The site on this DUF6966 domain-containing protein from Burkholderiales posed a mixed chemical problem. Exposed hydrophobic side chains, largely on loops, lay beside acidic residues and open backbone groups, so a binder had to cover greasy surface while accommodating the polar atoms next to it. The starting point was a helical minibinder of 93 residues. All the structures here were predicted, and every effect on binding was computed from them rather than measured.

Target sequence: MKNINRIKIVMGRMAELLNFGGYSDWARSLQKLKLEIEGSFGPTVATILAMYGGMGSLNDVVLYKDGQPLVEENIELDILRCELYHLCHGI

Starting binder sequence: MTADEALELLEELKKESKIFKPYAIRIMNAIRHLKYEPSKYTKEQLEADAKETLKLLEDLIEMAEKKNDEKAKEILEVAYEVVKEQLEVIRAN

The two are predicted to dock like this:
């Protein structure tokens, strides 16, 4: 229960950063999974973890705005991305 | 410079710089995909990823210049040359 609430908070903030930094498709995917996680925990976590592997994955995202890489936003996304991975595996 | 040497330098950048850490991770991923796992991806995917990585490196070199971070700039320039060579190999095949 506590992990699920933190997972949802992290996913929500990640979606905000992704929208701001030009990745609305990723943001929509995370918001959808956030809505599903309480009802289908195992399958939803498996889907989240699958987003971390391979070329073009969540780990390859670099936030841009107005043709420039963002600084504070990419730092925050990196922290949240790592926390989400740990939360999903620590269950 | 070899891909392995670039990866070592990027590892140092990742550990030493909060600002450049997320970018170092992304660039290291790109170098690994292009050099060590090319059979996992199509030529089109590898070419697109290399081009995107070079664009990021150009932007980051400019950022390092503006911040007077000569060590970061030198590392990013090495990475740029390694990815450029990888793209040339991809296009030749």
């Amino acid at each position: 229960m506590k992990n699920i609430n933190r997972i949802k908070i992290v996913m929500g903030r990640m979606a905000e950063l992704l929208n701001f930094g030009g990745y609305s498709d990723w943001a929509r995917s995370l918001q959808k999974l956030k809505l599903e996680i309480e009802g289908s925990f195992g399958p939803t976590v498996a889907t989240i973890l699958a987003m971390y592997g391979g070329m073009g994955s969540l780990n390859d995202v670099v936030l841009y705005k107005d043709g420039q890489p963002l600084v504070e936003e990419n730092i925050e996304l990196d922290i949240l991305r790592c926390e989400l991975y740990h939360l999903c595996h620590g269950i | 410079m070899t891909a392995d040497e670039a990866l070592e330098l990027l590892e140092e950048l990742k550990k030493e710089s909060k600002i450049f850490k997320p970018y170092a991770i992304r660039i290291m991923n790109a170098i690994r995909h292009l050099k060590y796992e090319p059979s996992k991806y199509t030529k089109e995917q590898l070419e697109a990823d290399a081009k995107e990585t070079l664009k990021l490196l150009e932007d980051l070199i400019e950022m390092a210049e503006k911040k007077n971070d000569e060590k970061a700039k030198e590392i990013l320039e090495v990475a740029y040359e390694v990815v450029k060579e990888q793209l040339e190999v991809i296009r030749a095949n």

In the starting model, the binder's second helix ran along the site. Its Lys18, Ile19, Lys21, Pro22 and Tyr23 met the target around Val71, Asn74, Ile75 and Asp78, while its Arg26, Asn29 and His33 reached toward target Asp60 and Met55. Binder Tyr41, in a loop, and Asp49, in the third helix, also touched Met55. Further along that helix, Leu56, Asp59 and Met63 lay against the target stretch from Val62 to Val71. Each mutant was made from the best design so far and compared with it.

The Q86F mutant was predicted to outperform the starting design. Position 86 sat in the binder's fourth helix, and neither the glutamine nor the phenylalanine made steady contact with the target. At the interface itself, binder Tyr23 lost its hydrogen bond to target Asn74, which hardly explained a gain. The aromatic ring may have acted indirectly, through the packing of the binder's own helices, but the contacts could not establish that. Phe86 was carried forward.

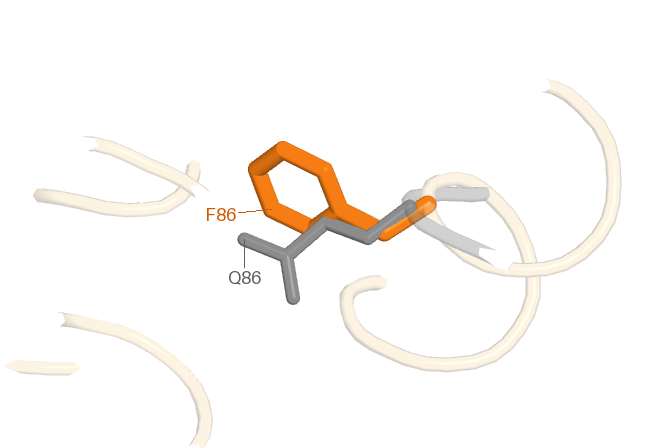
Q86F, with no target residue near enough to draw; the close-ups show the old side chain in gray, the new one in orange and target residues in blue. The close-ups each come from a single predicted structure, whose polar contacts are dashed; the text goes by what most predictions agree on, which may be fewer bonds.

For D59F, the model expected binding to fall sharply. Binder Asp59 had hydrogen-bonded to target Tyr64 and rested against both that residue and Pro69. The phenylalanine left Tyr64 and lay against Gln68 and Pro69 instead. The changes spread: binder Ile19 lost target Val71, binder Leu56 lost Tyr64, and binder Tyr23 exchanged its hydrogen bond to the Leu70 backbone for one to Asn74, while binder Lys21 gained packing against Asp78. This suggested that the large ring had disturbed how the binder sat on the loop. Asp59 stayed.

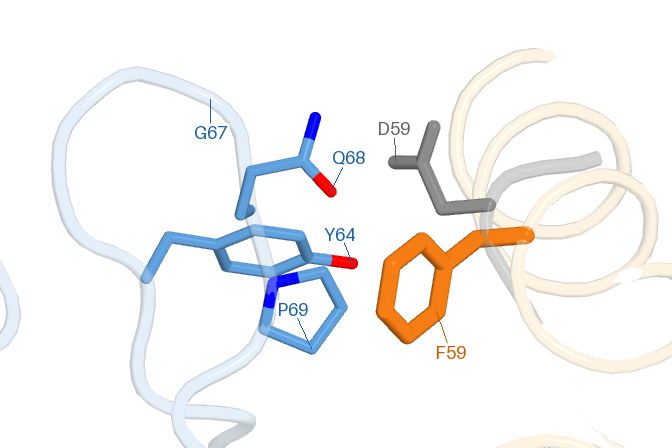
D59F beside target Tyr64, Gly67, Gln68 and Pro69.

The predicted effect of H33Y on affinity was beneficial. His33, in the binder's second helix, had touched only target Met55. Tyrosine kept that contact, extended it to Gly54 and Asp60, and formed hydrogen bonds to the Gly54 backbone and to Asp60. The longer side chain seemed well matched to this corner, where a ring could cover the methionine and a hydroxyl could reach the polar groups beyond. Tyr33 joined Phe86 in the best design so far.

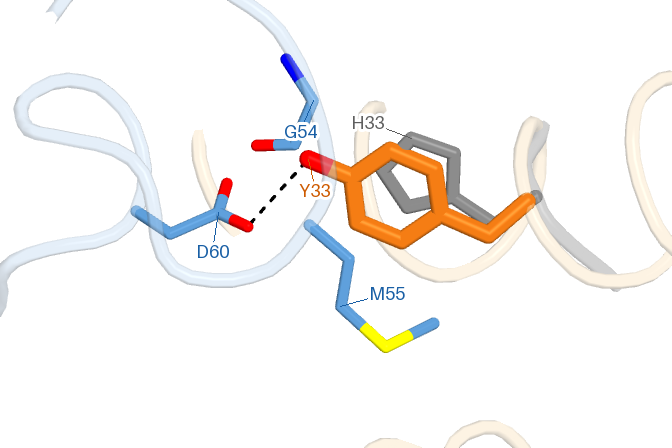
H33Y with target Gly54, Met55 and Asp60.

In the Q45E mutant, the modelled interaction with the target was preserved. Gln45, in the binder's third helix, only grazed target Met55, and glutamate did the same. A side chain of similar shape at the rim could apparently take on a negative charge with little consequence. With nothing gained, the mutation was not kept.

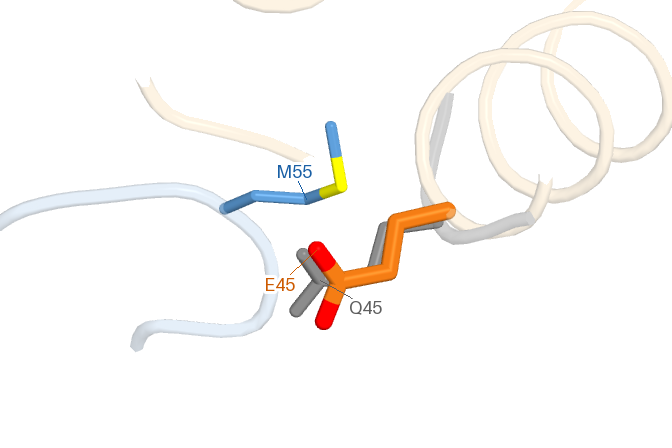
Q45E near target Met55.

With K21D, the interface was predicted to bind worse. Binder Lys21 had formed a salt bridge with target Asp78, and the aspartate put a negative charge close to that same carboxylate. Replacing an attraction with a repulsion was the natural explanation, although this one mutation could not separate the cost of losing the first from that of adding the second. Lys21 was retained.

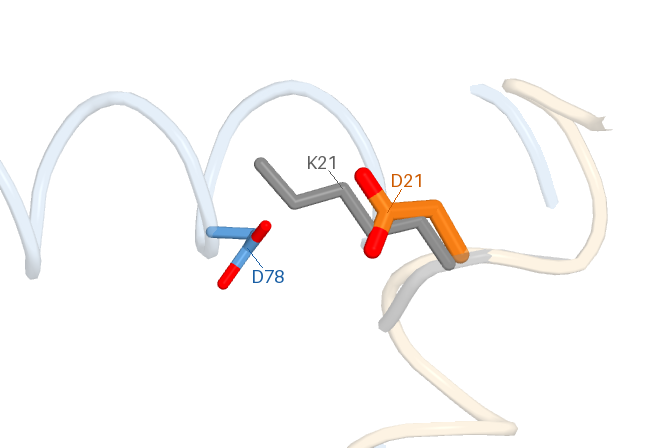
K21D opposite target Asp78.

The computed verdict on P22T was detrimental. The ring of Pro22, in the binder's second helix, had nestled against target Asn74 and Asp78. Threonine still touched Asn74 and added a hydrogen bond to its backbone, but it no longer reached Asp78. The new bond evidently did not make up for the proline, whose compact shape probably fitted the face of this target helix better. The mutation was dropped.

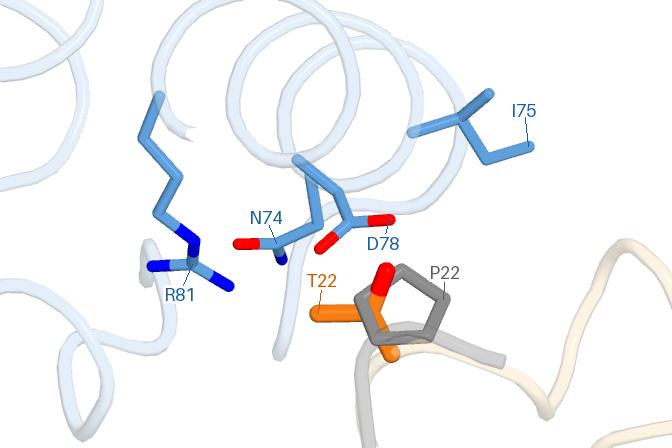
P22T with target Asn74, Ile75, Asp78 and Arg81.

The Y23L mutant's predicted binding paralleled that of the best design so far. In that design, binder Tyr23 lay against target Val62, Pro69 and Asn74 and hydrogen-bonded to the Leu70 backbone and, once again, to Asn74. Leucine kept only the contact with Val62. That so much could go without a penalty suggested that the tyrosine's polar interactions brought little net benefit, perhaps because burying a hydroxyl cost about as much as its bonds returned. Tyr23 remained in place.

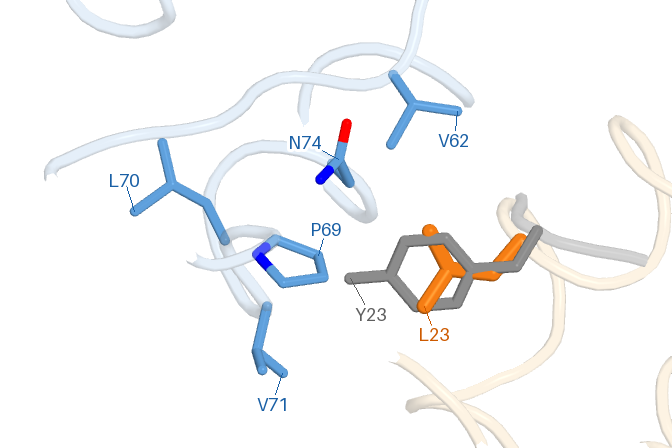
Y23L among target Val62, Pro69, Leu70, Val71 and Asn74.

For L56Y, binding was expected to drop. Leu56, in the binder's third helix, had sat against target Val62 and Tyr64, and the tyrosine touched the same residues, so the contacts alone did not explain the loss. A larger, flatter side chain with a polar tip may simply have fitted this hydrophobic patch less well. Leu56 was kept.

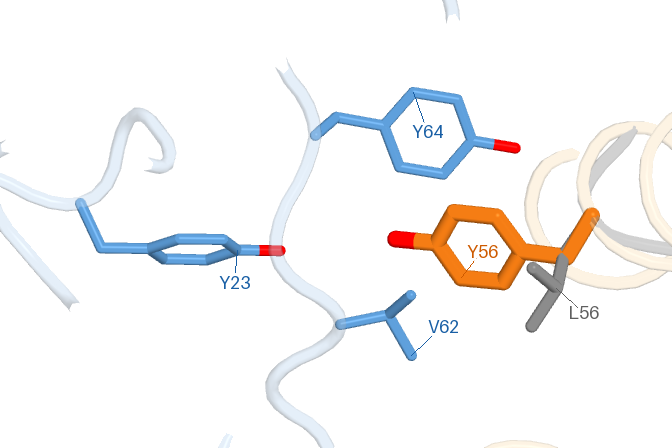
L56Y with the target's Tyr23, Val62 and Tyr64.

No effect on affinity was predicted for D59P. Proline kept the contact with target Pro69 but gave up the hydrogen bond and packing that binder Asp59 had with Tyr64, and binder Tyr23 lost its bond to the Leu70 backbone. These hydrogen bonds had also disappeared in D59F, so their loss was unlikely to account for that mutant's steep decline. The bulk of phenylalanine was the more plausible cause. Proline offered no advantage, and Asp59 stayed.

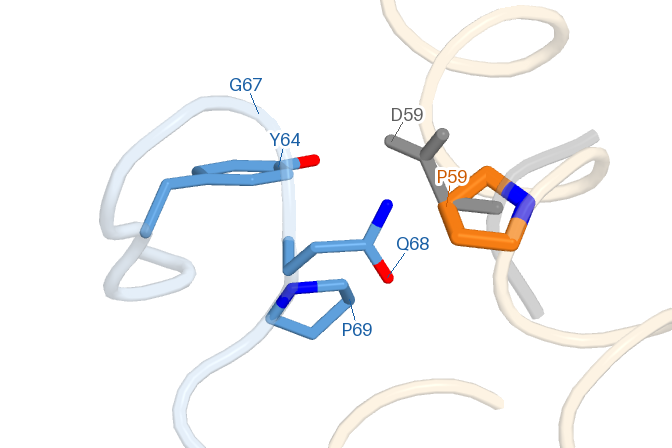
D59P beside target Tyr64, Gly67, Gln68 and Pro69.

In the Y41I mutant, the modelled interaction was greatly weakened. From its loop, binder Tyr41 had both leaned on target Met55 and hydrogen-bonded to its backbone. Isoleucine still touched the methionine but had no means of making the bond. Binder Asp49 also ceased to lie close to target Asp60, yet relief of that like-charge pairing did not rescue the mutant. Hydrophobic contact alone seemed insufficient here, and the tyrosine's reach and hydroxyl probably anchored this end of the interface. Tyr41 was retained.

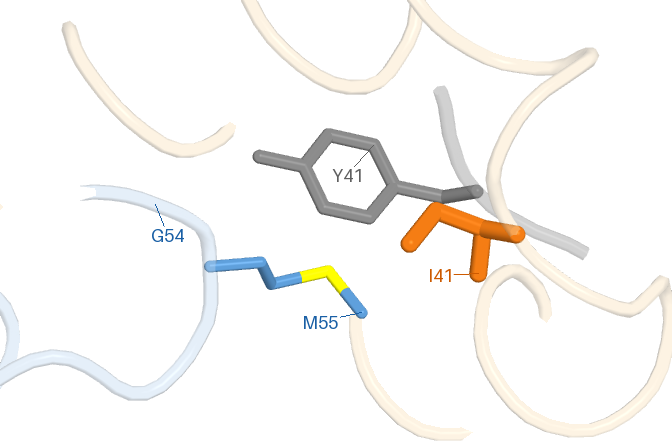
Y41I next to target Gly54 and Met55.

With R26W, the interface was predicted to bind far worse. Arg26, in the binder's second helix, had hydrogen-bonded to the backbone of target Asp60 and stretched across Asp60 and Val62. The prediction gave no reliable placement for the tryptophan mutant, so its contacts could not be interpreted. A rigid, bulky indole might have been hard to accommodate where a flexible, charged chain had been, but that remained conjecture. The mutation was discarded.

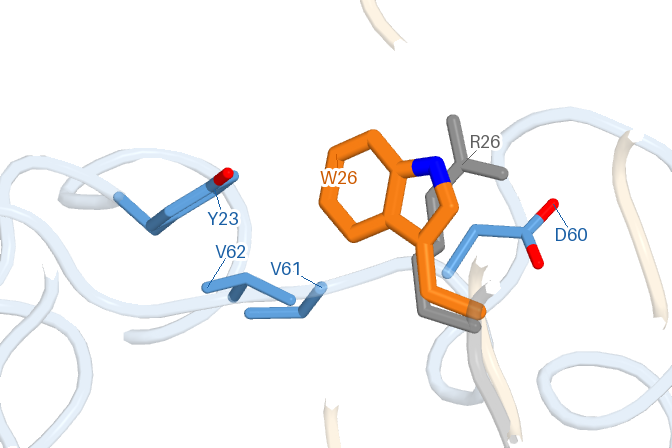
R26W with the target's Tyr23, Asp60, Val61 and Val62.

Y23F came out as beneficial in the calculations. At binder position 23, phenylalanine kept the ring's contacts with target Val62, Pro69 and Asn74 while shedding the hydrogen bonds to the Leu70 backbone and Asn74. This fitted the leucine result. Removing the hydroxyl along with much of the packing had broken even, whereas removing the hydroxyl alone gave a predicted gain. The pocket therefore appeared to favor an aromatic ring without a polar tip. Phe23 was carried forward with Tyr33 and Phe86.

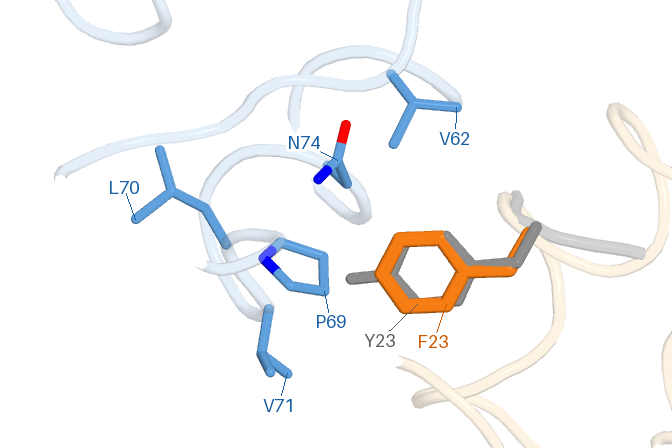
Y23F among target Val62, Pro69, Leu70, Val71 and Asn74.

The R26Q mutant was predicted to underperform the best design so far by a wide margin. Like binder Arg26, the glutamine touched target Asp60 and Val62 and bonded to the Asp60 backbone, and it even added a bond to the backbone of Asn59. The like-charge approach of binder Asp49 to Asp60 also vanished. Since the contacts looked no poorer, the likelier loss was arginine's positive charge, which could have offset the neighboring carboxylates even without a direct salt bridge. Arg26 stayed.

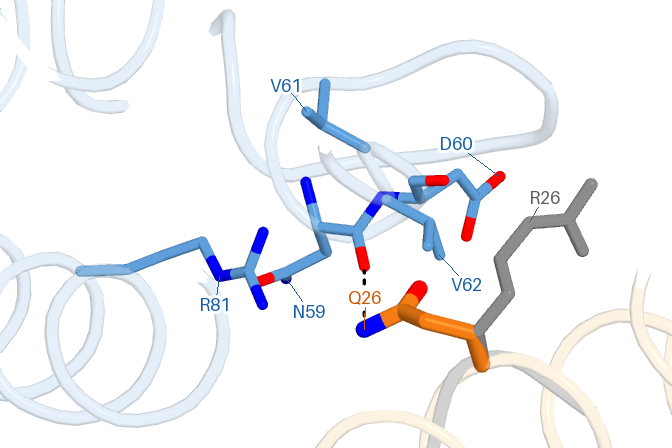
R26Q with target Asn59, Asp60, Val61, Val62 and Arg81.

For R26M, the model expected binding to fall steeply. Methionine mimicked the long nonpolar stem of binder Arg26 and kept its contacts with target Asp60 and Val62, but it made no backbone hydrogen bond. Binder Asp49 again no longer sat close to Asp60. Taken with the glutamine result, this implied that neither a flexible hydrophobic chain nor a neutral hydrogen-bond donor could stand in for the guanidinium group. The mutation was not kept.

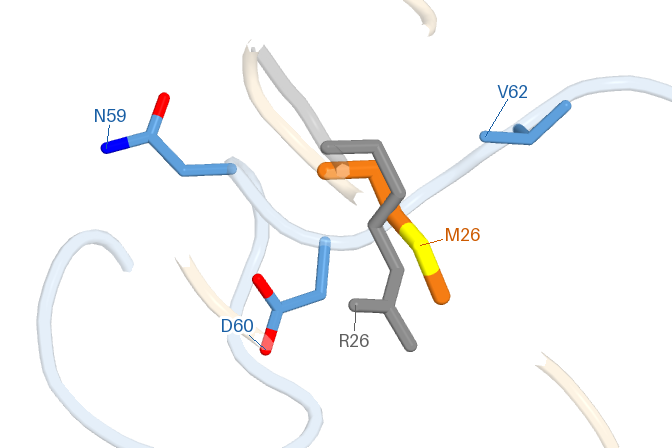
R26M with target Asn59, Asp60 and Val62.

The expected effect of P22N on affinity was detrimental. In the best design so far, binder Pro22 touched target Ile75 as well as Asn74 and Asp78, and asparagine held on to Asp78 alone. As with threonine, a polar replacement covered less of the target helix, supporting the idea that the proline's close nonpolar fit mattered. Its influence on the binder's backbone may also have contributed. Pro22 was retained.

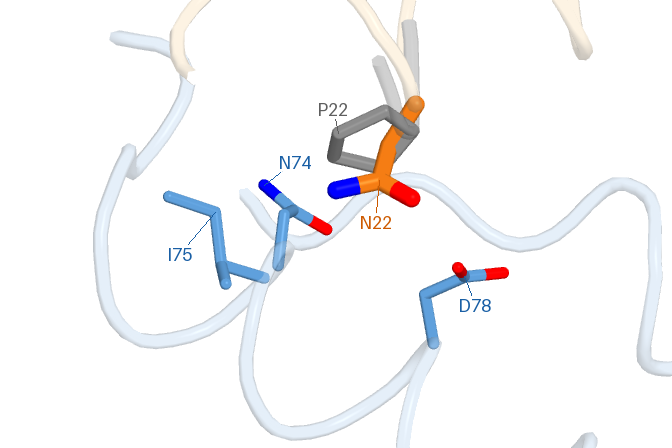
P22N facing target Asn74, Ile75 and Asp78.

In the R26Y mutant, the predicted interaction was weakened. Tyrosine lay against target Asp60 and Val62 but lacked binder Arg26's hydrogen bond to the backbone, and the proximity of binder Asp49 to Asp60 was lost here too. The penalty was smaller than with tryptophan, glutamine or methionine, for reasons the contacts did not reveal. All of these replacements removed the positive charge, which remained the simplest common explanation. Arg26 stayed.

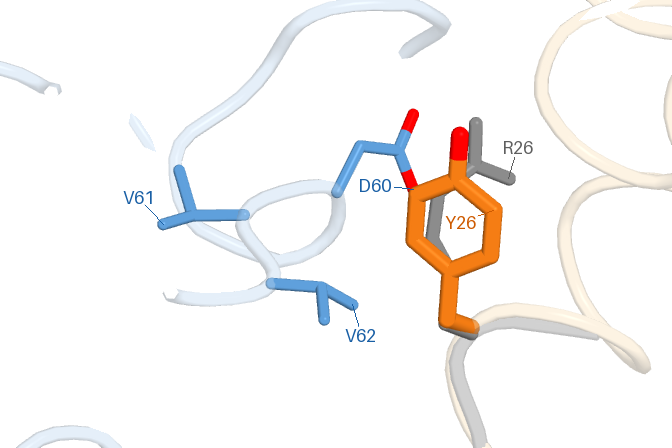
R26Y with target Asp60, Val61 and Val62.

With M1P, the interface was predicted to bind no differently. The residue sat at the binder's amino terminus, outside the helices, and neither methionine nor proline made lasting contact with the target. There was thus no interface chemistry to gain or lose, and Met1 was left as it was.

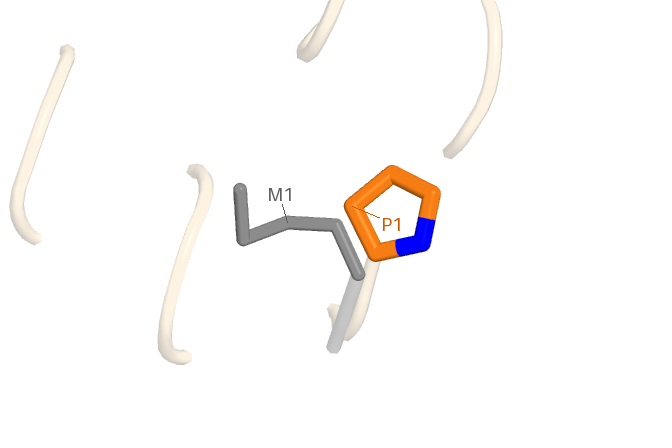
M1P, with no target residue close enough to be drawn.

The computed verdict on Y33W was unfavorable. Tryptophan covered target Gly54, Met55 and Asp60 as binder Tyr33 had, but without its hydrogen bonds to the Gly54 backbone and Asp60. The surrounding network changed as well: binder Asn29 lost its bond to Asp60, binder Glu52 brought a like charge near that residue, and binder Arg26 gained a salt bridge to it that evidently did not compensate. With histidine and tryptophan both faring worse than tyrosine, a well-placed hydroxyl seemed to matter more than aromatic area. Tyr33 was kept.

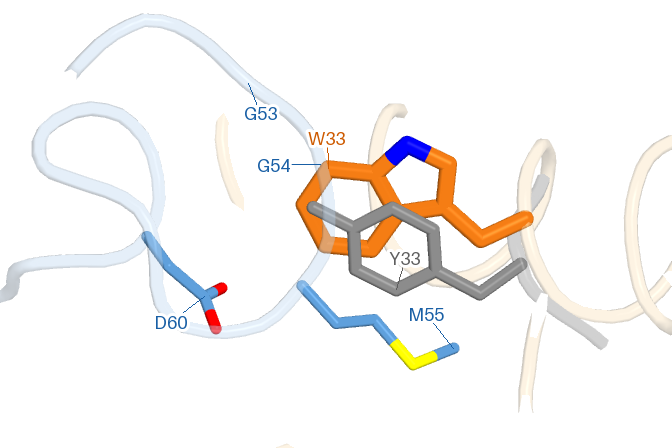
Y33W with target Gly53, Gly54, Met55 and Asp60.

The best design overall carried Q86F, H33Y and Y23F. It was predicted to bind far better than the starting design, and its interface was modelled with confidence.

Final binder sequence: MTADEALELLEELKKESKIFKPFAIRIMNAIRYLKYEPSKYTKEQLEADAKETLKLLEDLIEMAEKKNDEKAKEILEVAYEVVKEFLEVIRAN

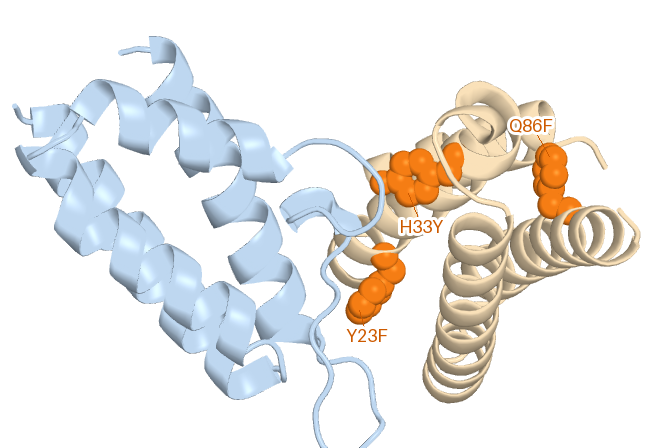
The whole final complex, with the target in pale blue, the binder in pale orange and the side chains that differ from the start as orange spheres.

Taken together, the predictions favored a binder that met the target's Gly54, Met55 and Asp60 with tyrosines at positions 33 and 41, each combining ring packing with hydrogen bonding. They strongly favored arginine at 26 beside target Asp60, and lysine over an acid at 21 opposite Asp78. Over target Val62, Tyr64 and Pro69 they preferred nonpolar side chains of the right size, phenylalanine at binder position 23 and leucine at 56, while proline at 22 suited the target helix bearing Asn74. Phenylalanine at 86 helped without any steady contact to explain it. The changes to avoid were neutral replacements for Arg26, polar replacements for Pro22, a purely aliphatic residue at 41, and oversized rings at 33, 56 or 59. In these models, an added hydrogen bond did not make up for the loss of a well-fitting shape or a well-placed charge.